Q: A tyrosine stands out on a largely helical face of this target, the BON domain-containing protein from Streptomyces. How does the starting nanobody meet it?

Target: MPEGMLQGIVSRADLLKVFLRPDEDIEEEVRRTVVAYLFPAFSHAIHVNVHEGVVTLRGHVRDTSLVSVAVRLVRAVEGVVDVEPHLTGESTPPTSPESM

Starting nanobody: QVQLVETGGGLVQPGGSLKLSCAASGSISSFFLLGWYRQAPGKQRELVATMTDDGSTHSEDSVKGRFTISRDNAKNTVYLQMNSLKPEDTAVYYCNAVDTRPRLRIYWGQGTQVTVSS

Computed backbone of the complex, before any changes:
């Protein structure tokens, strides 16, 4: 009988953590697969932060045309809820309305 | 599971051209991303060129204007046209494909050697 497996009372939050993919695992996969794949020369200049499945990409890239590619790849990682890209670059101004 | 096989590598003089081919064991029209990478001895693998499913392309700065990625969906083949080759382009070139459905999966070929030398 597995009667001893529930020593004490775990909170609802603790139980949810057991069933959710840990943010650290998501972060490692995003860094290893997406960042290293698309931006190998800039992998050290891109920060990946994950909070409750929301992935934030922050940093500098040479060609921001790859940002939409990165978002689509990150969304394909298991456990990702949403993606917030904050990647900037030197070669982006032709189509961006943010100037001035 | 998809197999990718590169061909077309070889020895070429500086200034010369090569066209690499990558034959896929299945349809390439469903992949989100197709790409070419290279790795020189003692160096990290680096991105050379990619193409998304909408036909948009990206090339690394050191090869822009010289290398062109393309594909033929009917032949399930991805190409890399390499012009104005330099000794610095010497490397093993790898084809790759990325699937996003149901989740992220990256497939790699075995590589083909390109040597640019006089």
């Amino acid at each position: 009988m597995p009667e001893g497996m529930l020593q004490g009372i775990v909170s609802r939050a603790d139980l949810l953590k057991v069933f959710l993919r840990p943010d650290e695992d998501i972060e490692e996969e995003v860094r290893r697969t997406v960042v290293a794949y698309l931006f190998p020369a800039f992998s050290h200049a891109i920060h990946v932060n994950v909070h409750e499945g929301v992935v934030t990409l922050r940093g500098h890239v040479r060609d921001t045309s790859l940002v939409s590619v990165a978002v689509r790849l990150v969304r394909a990682v298991e456990g990702v809820v949403d993606v917030e890209p904050h990647l900037t670059g030197e070669s982006t101004p032709p189509t961006s309305p943010e100037s001035m | 599971q998809v197999q990718l096989v590169e061909t077309g590598g070889g020895l070429v003089q500086p200034g010369g051209s090569l066209k690499l081919s990558c034959a896929a064991s299945g349809s390439i029209s469903s992949f989100f991303l197709l790409g070419w990478y290279r790795q020189a001895p003692g160096k990290q693998r680096e991105l050379v060129a990619t193409m998304t499913d909408d036909g948009s392309t990206h090339s690394e700065d050191s090869v822009k204007g010289r290398f062109t990625i393309s594909r033929d969906n009917a032949k399930n083949t991805v190409y890399l046209q390499m012009n104005s080759l330099k000794p610095e382009d010497t490397a093993v070139y790898y084809c790759n494909a990325v699937d996003t459905r149901p989740r992220l999966r990256i497939y790699w070929g075995q590589g083909t050697q390109v040597t640019v030398s006089s």

A: With each chain numbered sequentially, that is the target's Tyr37. The binder surrounds it with Leu33, Asn96, Val98, Ile106, Trp108 and its own Tyr37. Nearby on the target lie a hydrophobic strip (Leu66, Val69, Leu73, Ala76) and the charged Asp63, Arg72 and Glu78. All structures and outcomes here come from computer prediction, with nothing measured in an experiment.

Q: What happens with isoleucine in place of the binder's Leu104, in CDR3?

A: Predicted binding is essentially unchanged. Leucine rests on the target's Ala76, and their backbones share a hydrogen bond. Isoleucine lies against the target's Thr33 and Leu73 instead. Binder Arg103 loses its salt bridge to Glu78, while binder Thr52 and His58 gain contacts, so the changes may cancel. The start remains the working design.

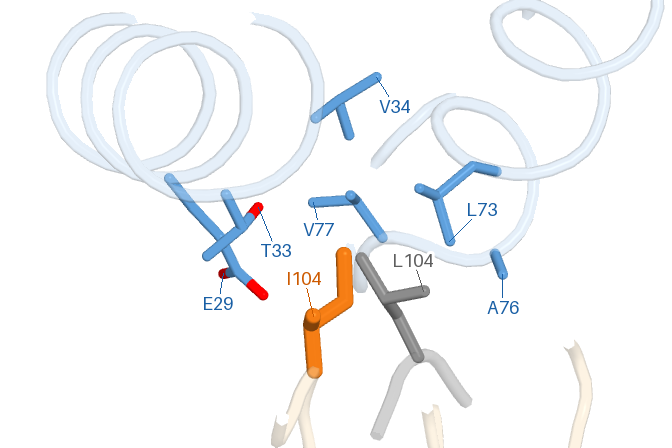
Isoleucine (orange) in place of Leu104 (gray), with target residues in blue, including Thr33, Leu73 and Ala76. The close-ups each come from a single predicted structure, whose polar contacts are dashed; the discussion ignores those that don't recur across predictions.

Q: What about tryptophan in place of Phe32, tyrosine in place of Thr52, arginine in place of Asp53 and tyrosine in place of Ile106?

A: This mutant is far less likely to bind, by the model, and has no reliable placement. Phe32, in CDR1, had covered the target's Val69, Arg72 and Leu73, while Asp53, in CDR2, paired with Arg72. Extra bulk and facing positive charges are plausible problems, but the edits cannot be separated.

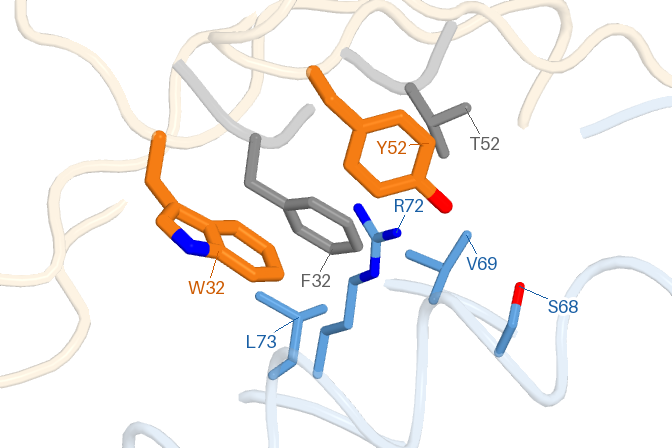
Tryptophan in place of Phe32 and tyrosine in place of Thr52, near target Val69, Arg72 and Leu73.

Q: And tyrosine in place of Phe32, with glycine in place of both Asp53 and Thr100?

A: Predicted binding is sharply reduced, and the pose is uncertain. The glycines remove side chains that met the target's Arg72 and Ala76, and may loosen their loops. The tyrosine's own effect cannot be read from this.

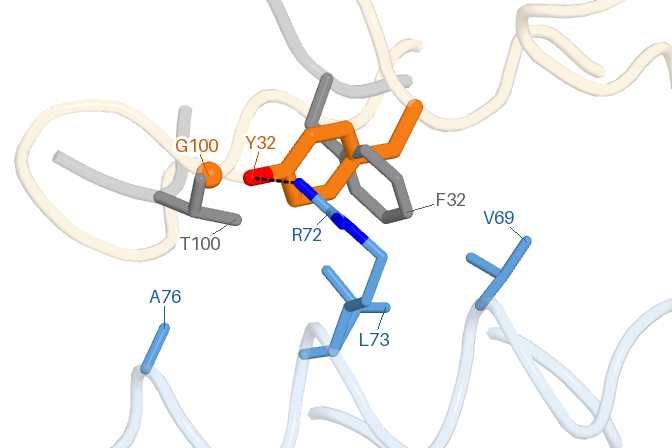
Tyrosine in place of Phe32 and glycine in place of Thr100, near target Arg72, Leu73 and Ala76.

Q: How about asparagine in place of Leu33, lysine in place of Arg103 and valine in place of Ile106?

A: The combination is predicted to be very damaging, leaving no trustworthy pose. Leu33 and Ile106 both touched the target's Tyr37, so making one polar and shortening the other may expose that ring. Lysine keeps the charge that paired with the target's Glu78.

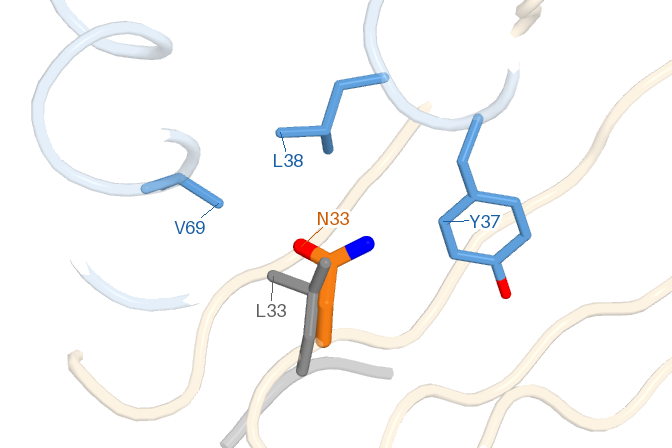
Asparagine in place of Leu33, beside target Tyr37, Leu38 and Val69.

Q: Take tryptophan in place of Phe32, valine in place of Leu33, glutamate in place of Asp53 and asparagine in place of His58.

A: That is a much poorer predicted binder, which the model cannot dock convincingly. His58, in CDR2, had hydrogen-bonded to the target's Asp63 and leaned on Leu66. The other edits resize side chains around the target's Val69 and Arg72, so no single cause stands out.

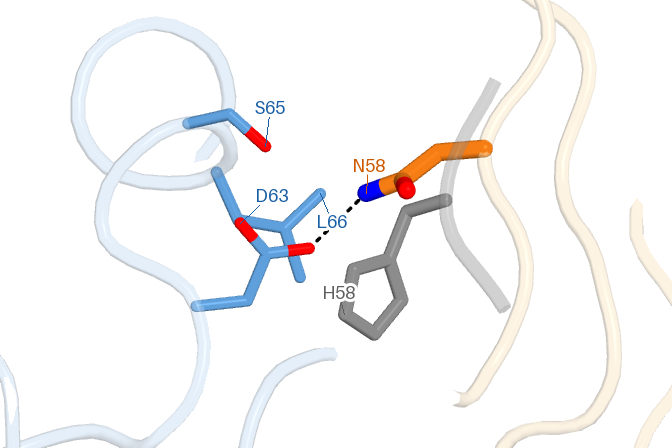
Asparagine in place of His58, beside target Asp63, Ser65 and Leu66.

Q: What does phenylalanine in place of Ile106 do?

A: Predicted binding is improved. Isoleucine reached only the target's Tyr37, whereas phenylalanine spans Tyr37 and Thr33, probably covering more of that helix with its broad ring. The gain comes even though binder Arg103 loses its salt bridge to Glu78. This becomes the working design.

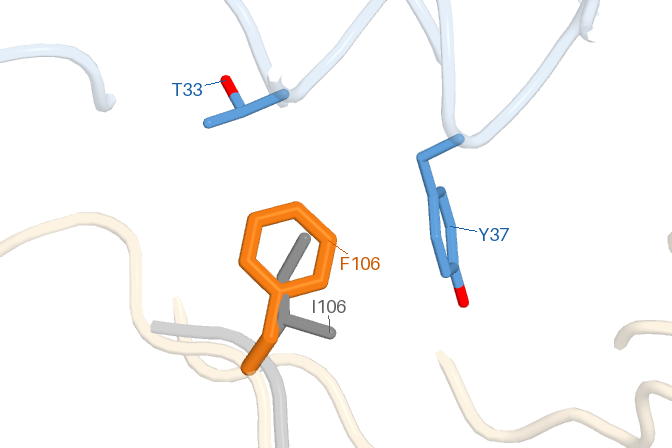
Phenylalanine in place of Ile106, beside target Thr33 and Tyr37.

Q: Suppose it gets aspartate in place of Phe32, phenylalanine in place of both Asn96 and Arg103, and tyrosine in place of Thr100.

A: Predicted binding falls steeply, and no dependable pose emerges. Aspartate puts a charge where a ring covered the target's Val69 and Leu73, which is probably costly. Asn96's hydrogen bond to the target's Tyr37 is also given up, and CDR3 must accommodate the new rings.

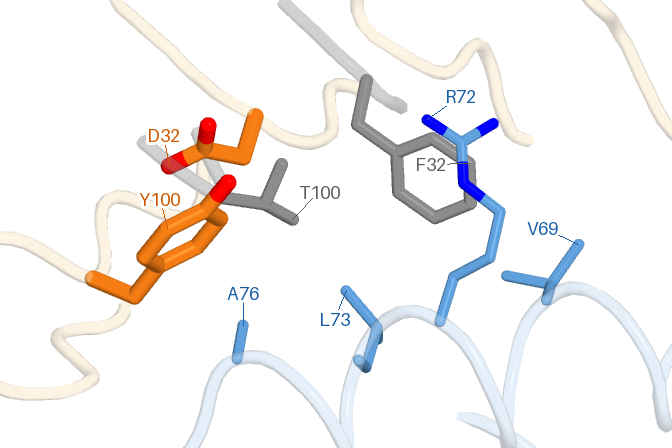
Aspartate in place of Phe32 and tyrosine in place of Thr100, near target Val69, Leu73 and Ala76.

Q: And alanine in place of Phe32, glutamine in place of Asp53 and tyrosine in place of His58?

A: This mutant is less likely to bind, by the model. Alanine only grazes the target's Arg72 and Leu73, and neutral glutamine cannot keep the salt bridge to Arg72. Tyrosine still lies against the target's Asp63 and Leu66, without histidine's hydrogen bond. Any of these losses could contribute.

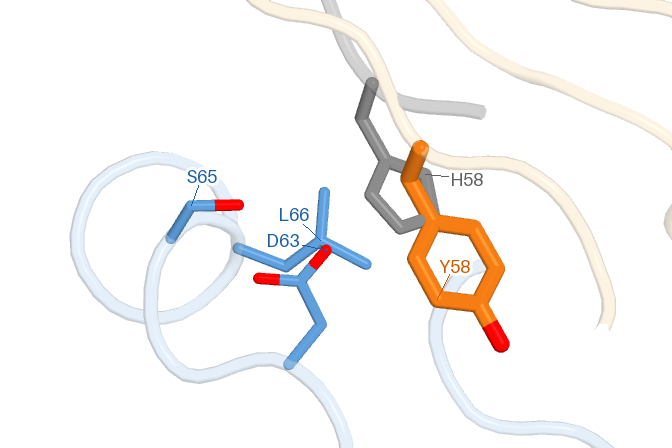
Tyrosine in place of His58, beside target Asp63, Ser65 and Leu66.

Q: What about tyrosine in place of His58, leucine in place of Thr100 and tyrosine in place of Pro102?

A: These are predicted to be tolerated, with no clear gain, so the working design stays. Tyr58 again keeps contact without the hydrogen bond, Leu100 meets the target's Leu73 where threonine met Ala76, and position 102 makes no lasting contact either way. That suggests the previous mutant suffered mainly at positions 32 and 53.

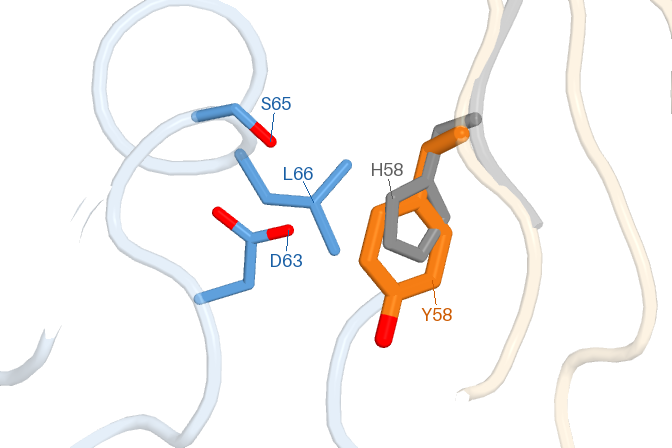
Tyrosine in place of His58 near target Asp63 and Leu66, with the old binder laid onto the new pose.

Q: How do isoleucine in place of both Phe32 and Leu33, and tyrosine in place of Phe106, fare?

A: They make a poorer predicted binder. The isoleucines keep the same target partners, and Tyr106 even adds a hydrogen bond to the backbone of the target's Thr33. The contacts do not explain the decline.

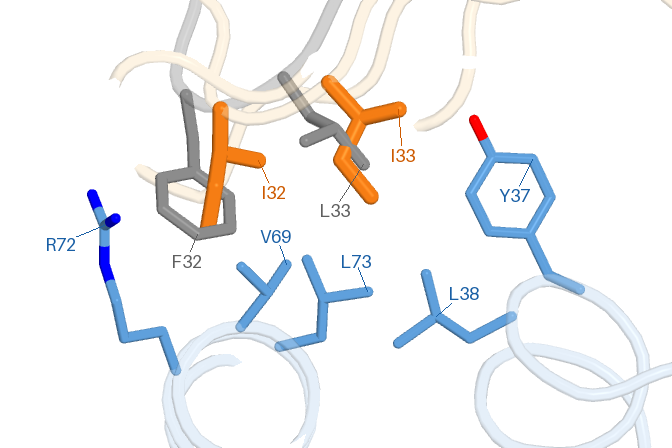
Isoleucine in place of Phe32 and Leu33, near target Tyr37, Val69, Arg72 and Leu73.

Q: And lysine in place of Arg103, asparagine in place of Leu104 and leucine in place of Phe106?

A: Predicted binding is greatly reduced. Asn104 hydrogen-bonds to the target's Thr33 but gives up leucine's backbone bond and nonpolar contact with Ala76. Leu106 still reaches the target's Thr33 and Tyr37, and Lys103 only brushes Glu29. Isoleucine also left Ala76 and was tolerated, so polarity at 104 or the missing ring at 106 seems the likelier cost.

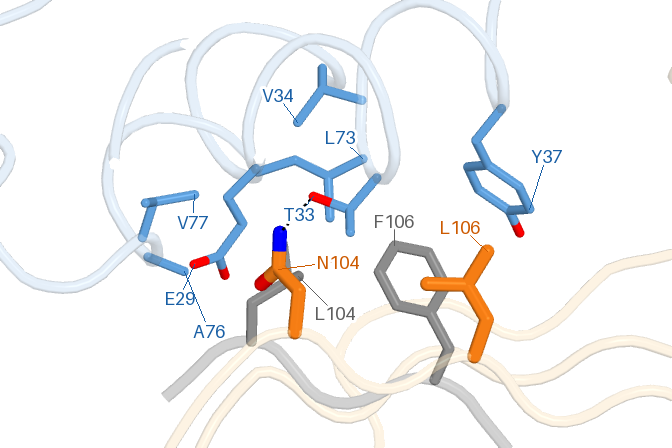
Asparagine in place of Leu104 and leucine in place of Phe106, near target Thr33, Tyr37 and Ala76.

Q: What comes of glycine in place of Phe32, isoleucine in place of Val98, glutamine in place of Thr100 and aspartate in place of Phe106?

A: The set is predicted to be severely damaging, and the binder's position is unresolved. The rings that covered the target's Val69, Leu73 and Tyr37 are gone, one replaced by a charge. Lost hydrophobic burial is a reasonable explanation.

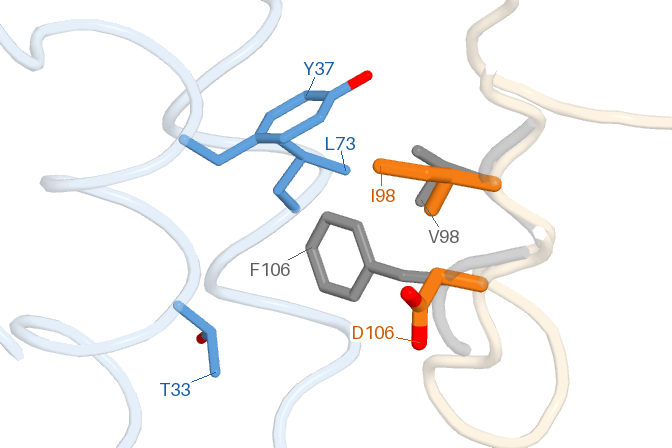
Aspartate in place of Phe106 and isoleucine in place of Val98 near target Thr33, Tyr37 and Leu73, with the mutant laid onto the earlier pose.

Q: Consider glycine in place of Phe32, asparagine in place of Asp53, tyrosine in place of Thr100 and methionine in place of Leu104.

A: By the model, binding is far less likely, with no credible arrangement of the pair. The ring and the charge that met the target's Arg72 vanish together, and both side chains resting on Ala76 change. Their shares of the loss are unknown.

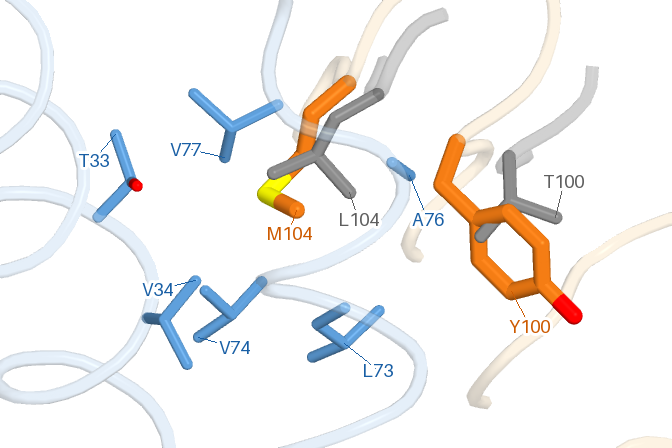
Methionine in place of Leu104 and tyrosine in place of Thr100, near target Leu73, Ala76 and Val77.

Q: What about tyrosine in place of His58, phenylalanine in place of Asn96 and isoleucine in place of Thr100?

A: This is a better predicted binder and becomes the working design. Ile100 offers the target's Ala76 a fully nonpolar side chain, Tyr58 stays against Asp63 and Leu66, and binder Lys64 gains a salt bridge to Asp63. Yet Phe96 has no stable target contact, the binder's Leu33 and Val98 leave the target's Tyr37, and Asp53 loses its salt bridge to Arg72. The contacts only partly explain the gain, and no edit is isolated.

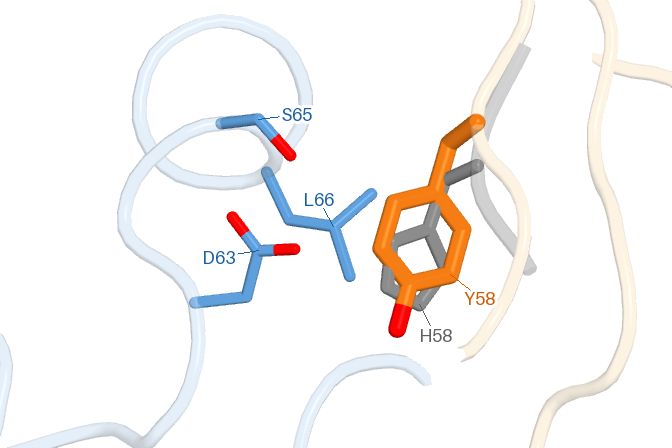
Tyrosine in place of His58, with target Asp63, Ser65 and Leu66.

Q: And tyrosine in place of Phe32, histidine in place of Tyr58, methionine in place of Phe96 and leucine in place of Ile100?

A: Together they are predicted to be advantageous, and all carry into the working design. Leu100 extends across the target's Arg72, Leu73 and Ala76, while Tyr32 keeps Arg72 and Leu73 but leaves Val69. His58 regains its hydrogen bond to the target's Asp63 as Lys64's salt bridge goes, and Met96 makes no lasting contact. Binder Phe106 now reaches Leu73, and Arg103 touches Glu78. Fuller coverage around Leu73 may be the benefit, though Tyr32 and Leu100 each appeared earlier in mutants that brought no gain.

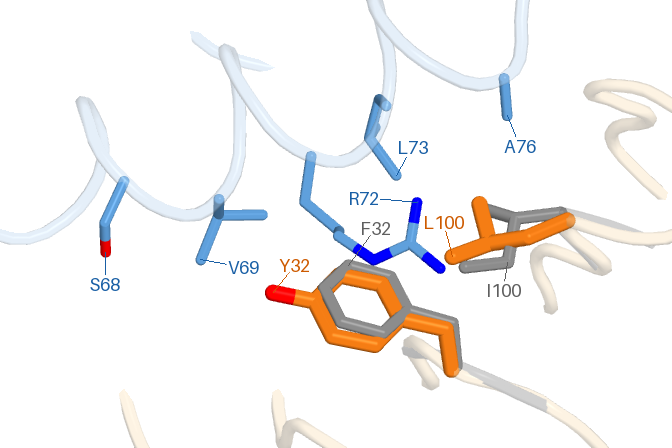
Tyrosine in place of Phe32 and leucine in place of Ile100, near target Arg72, Leu73 and Ala76.

Q: What does leucine in place of Val98 do?

A: Predicted binding is heavily reduced. Valine only skims the target's Leu73, and leucine sits against it, but binder Phe106 loses Leu73 and binder Leu104 loses the target's Val77. The longer side chain probably displaces its CDR3 neighbours, so the working design keeps valine.

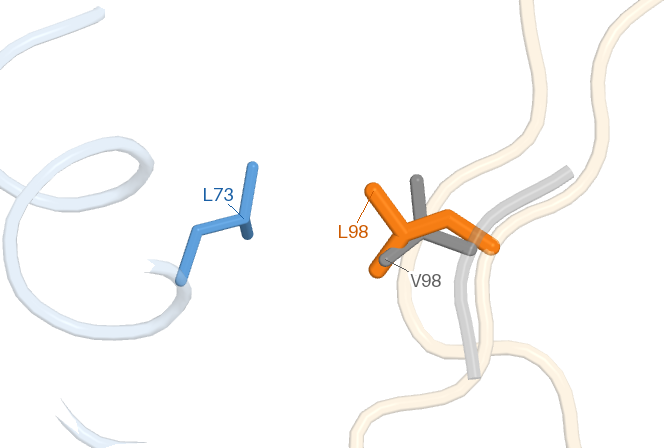
Leucine in place of Val98, beside target Leu73.

Q: Which design comes out best overall?

A: The one with Tyr32, Met96, Leu100 and Phe106, and histidine back at 58. It is a far better predicted binder than the start, with a confidently modelled interface.

Final nanobody: QVQLVETGGGLVQPGGSLKLSCAASGSISSFYLLGWYRQAPGKQRELVATMTDDGSTHSEDSVKGRFTISRDNAKNTVYLQMNSLKPEDTAVYYCMAVDLRPRLRFYWGQGTQVTVSS

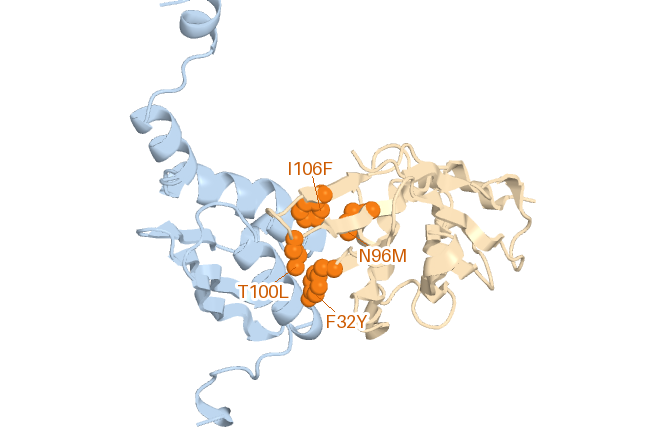
The whole final complex, with the target pale blue, the binder pale orange and side chains that differ from the start as orange spheres.

Q: So what does this target want from a binder?

A: The predictions favor broad hydrophobic cover of its helices. The clearest preference is phenylalanine at binder position 106, spanning the target's Thr33, Tyr37 and Leu73, with the framework's Tyr37 and Trp108 also holding the target's tyrosine. Around the target's Val69 to Val77, they favor phenylalanine or tyrosine at 32 and leucines at 33, 100 and 104, the last with a backbone hydrogen bond to Ala76. Histidine or tyrosine at 58 suits the target's Asp63 and Leu66, and the starting salt bridges appear dispensable.

The predictions argue against leucine at 98, where compact valine seems to leave its neighbours room. Less directly, since those edits came in groups, they disfavor tiny or charged residues at 32, polar ones at 33 or 104, and giving up the ring at 106.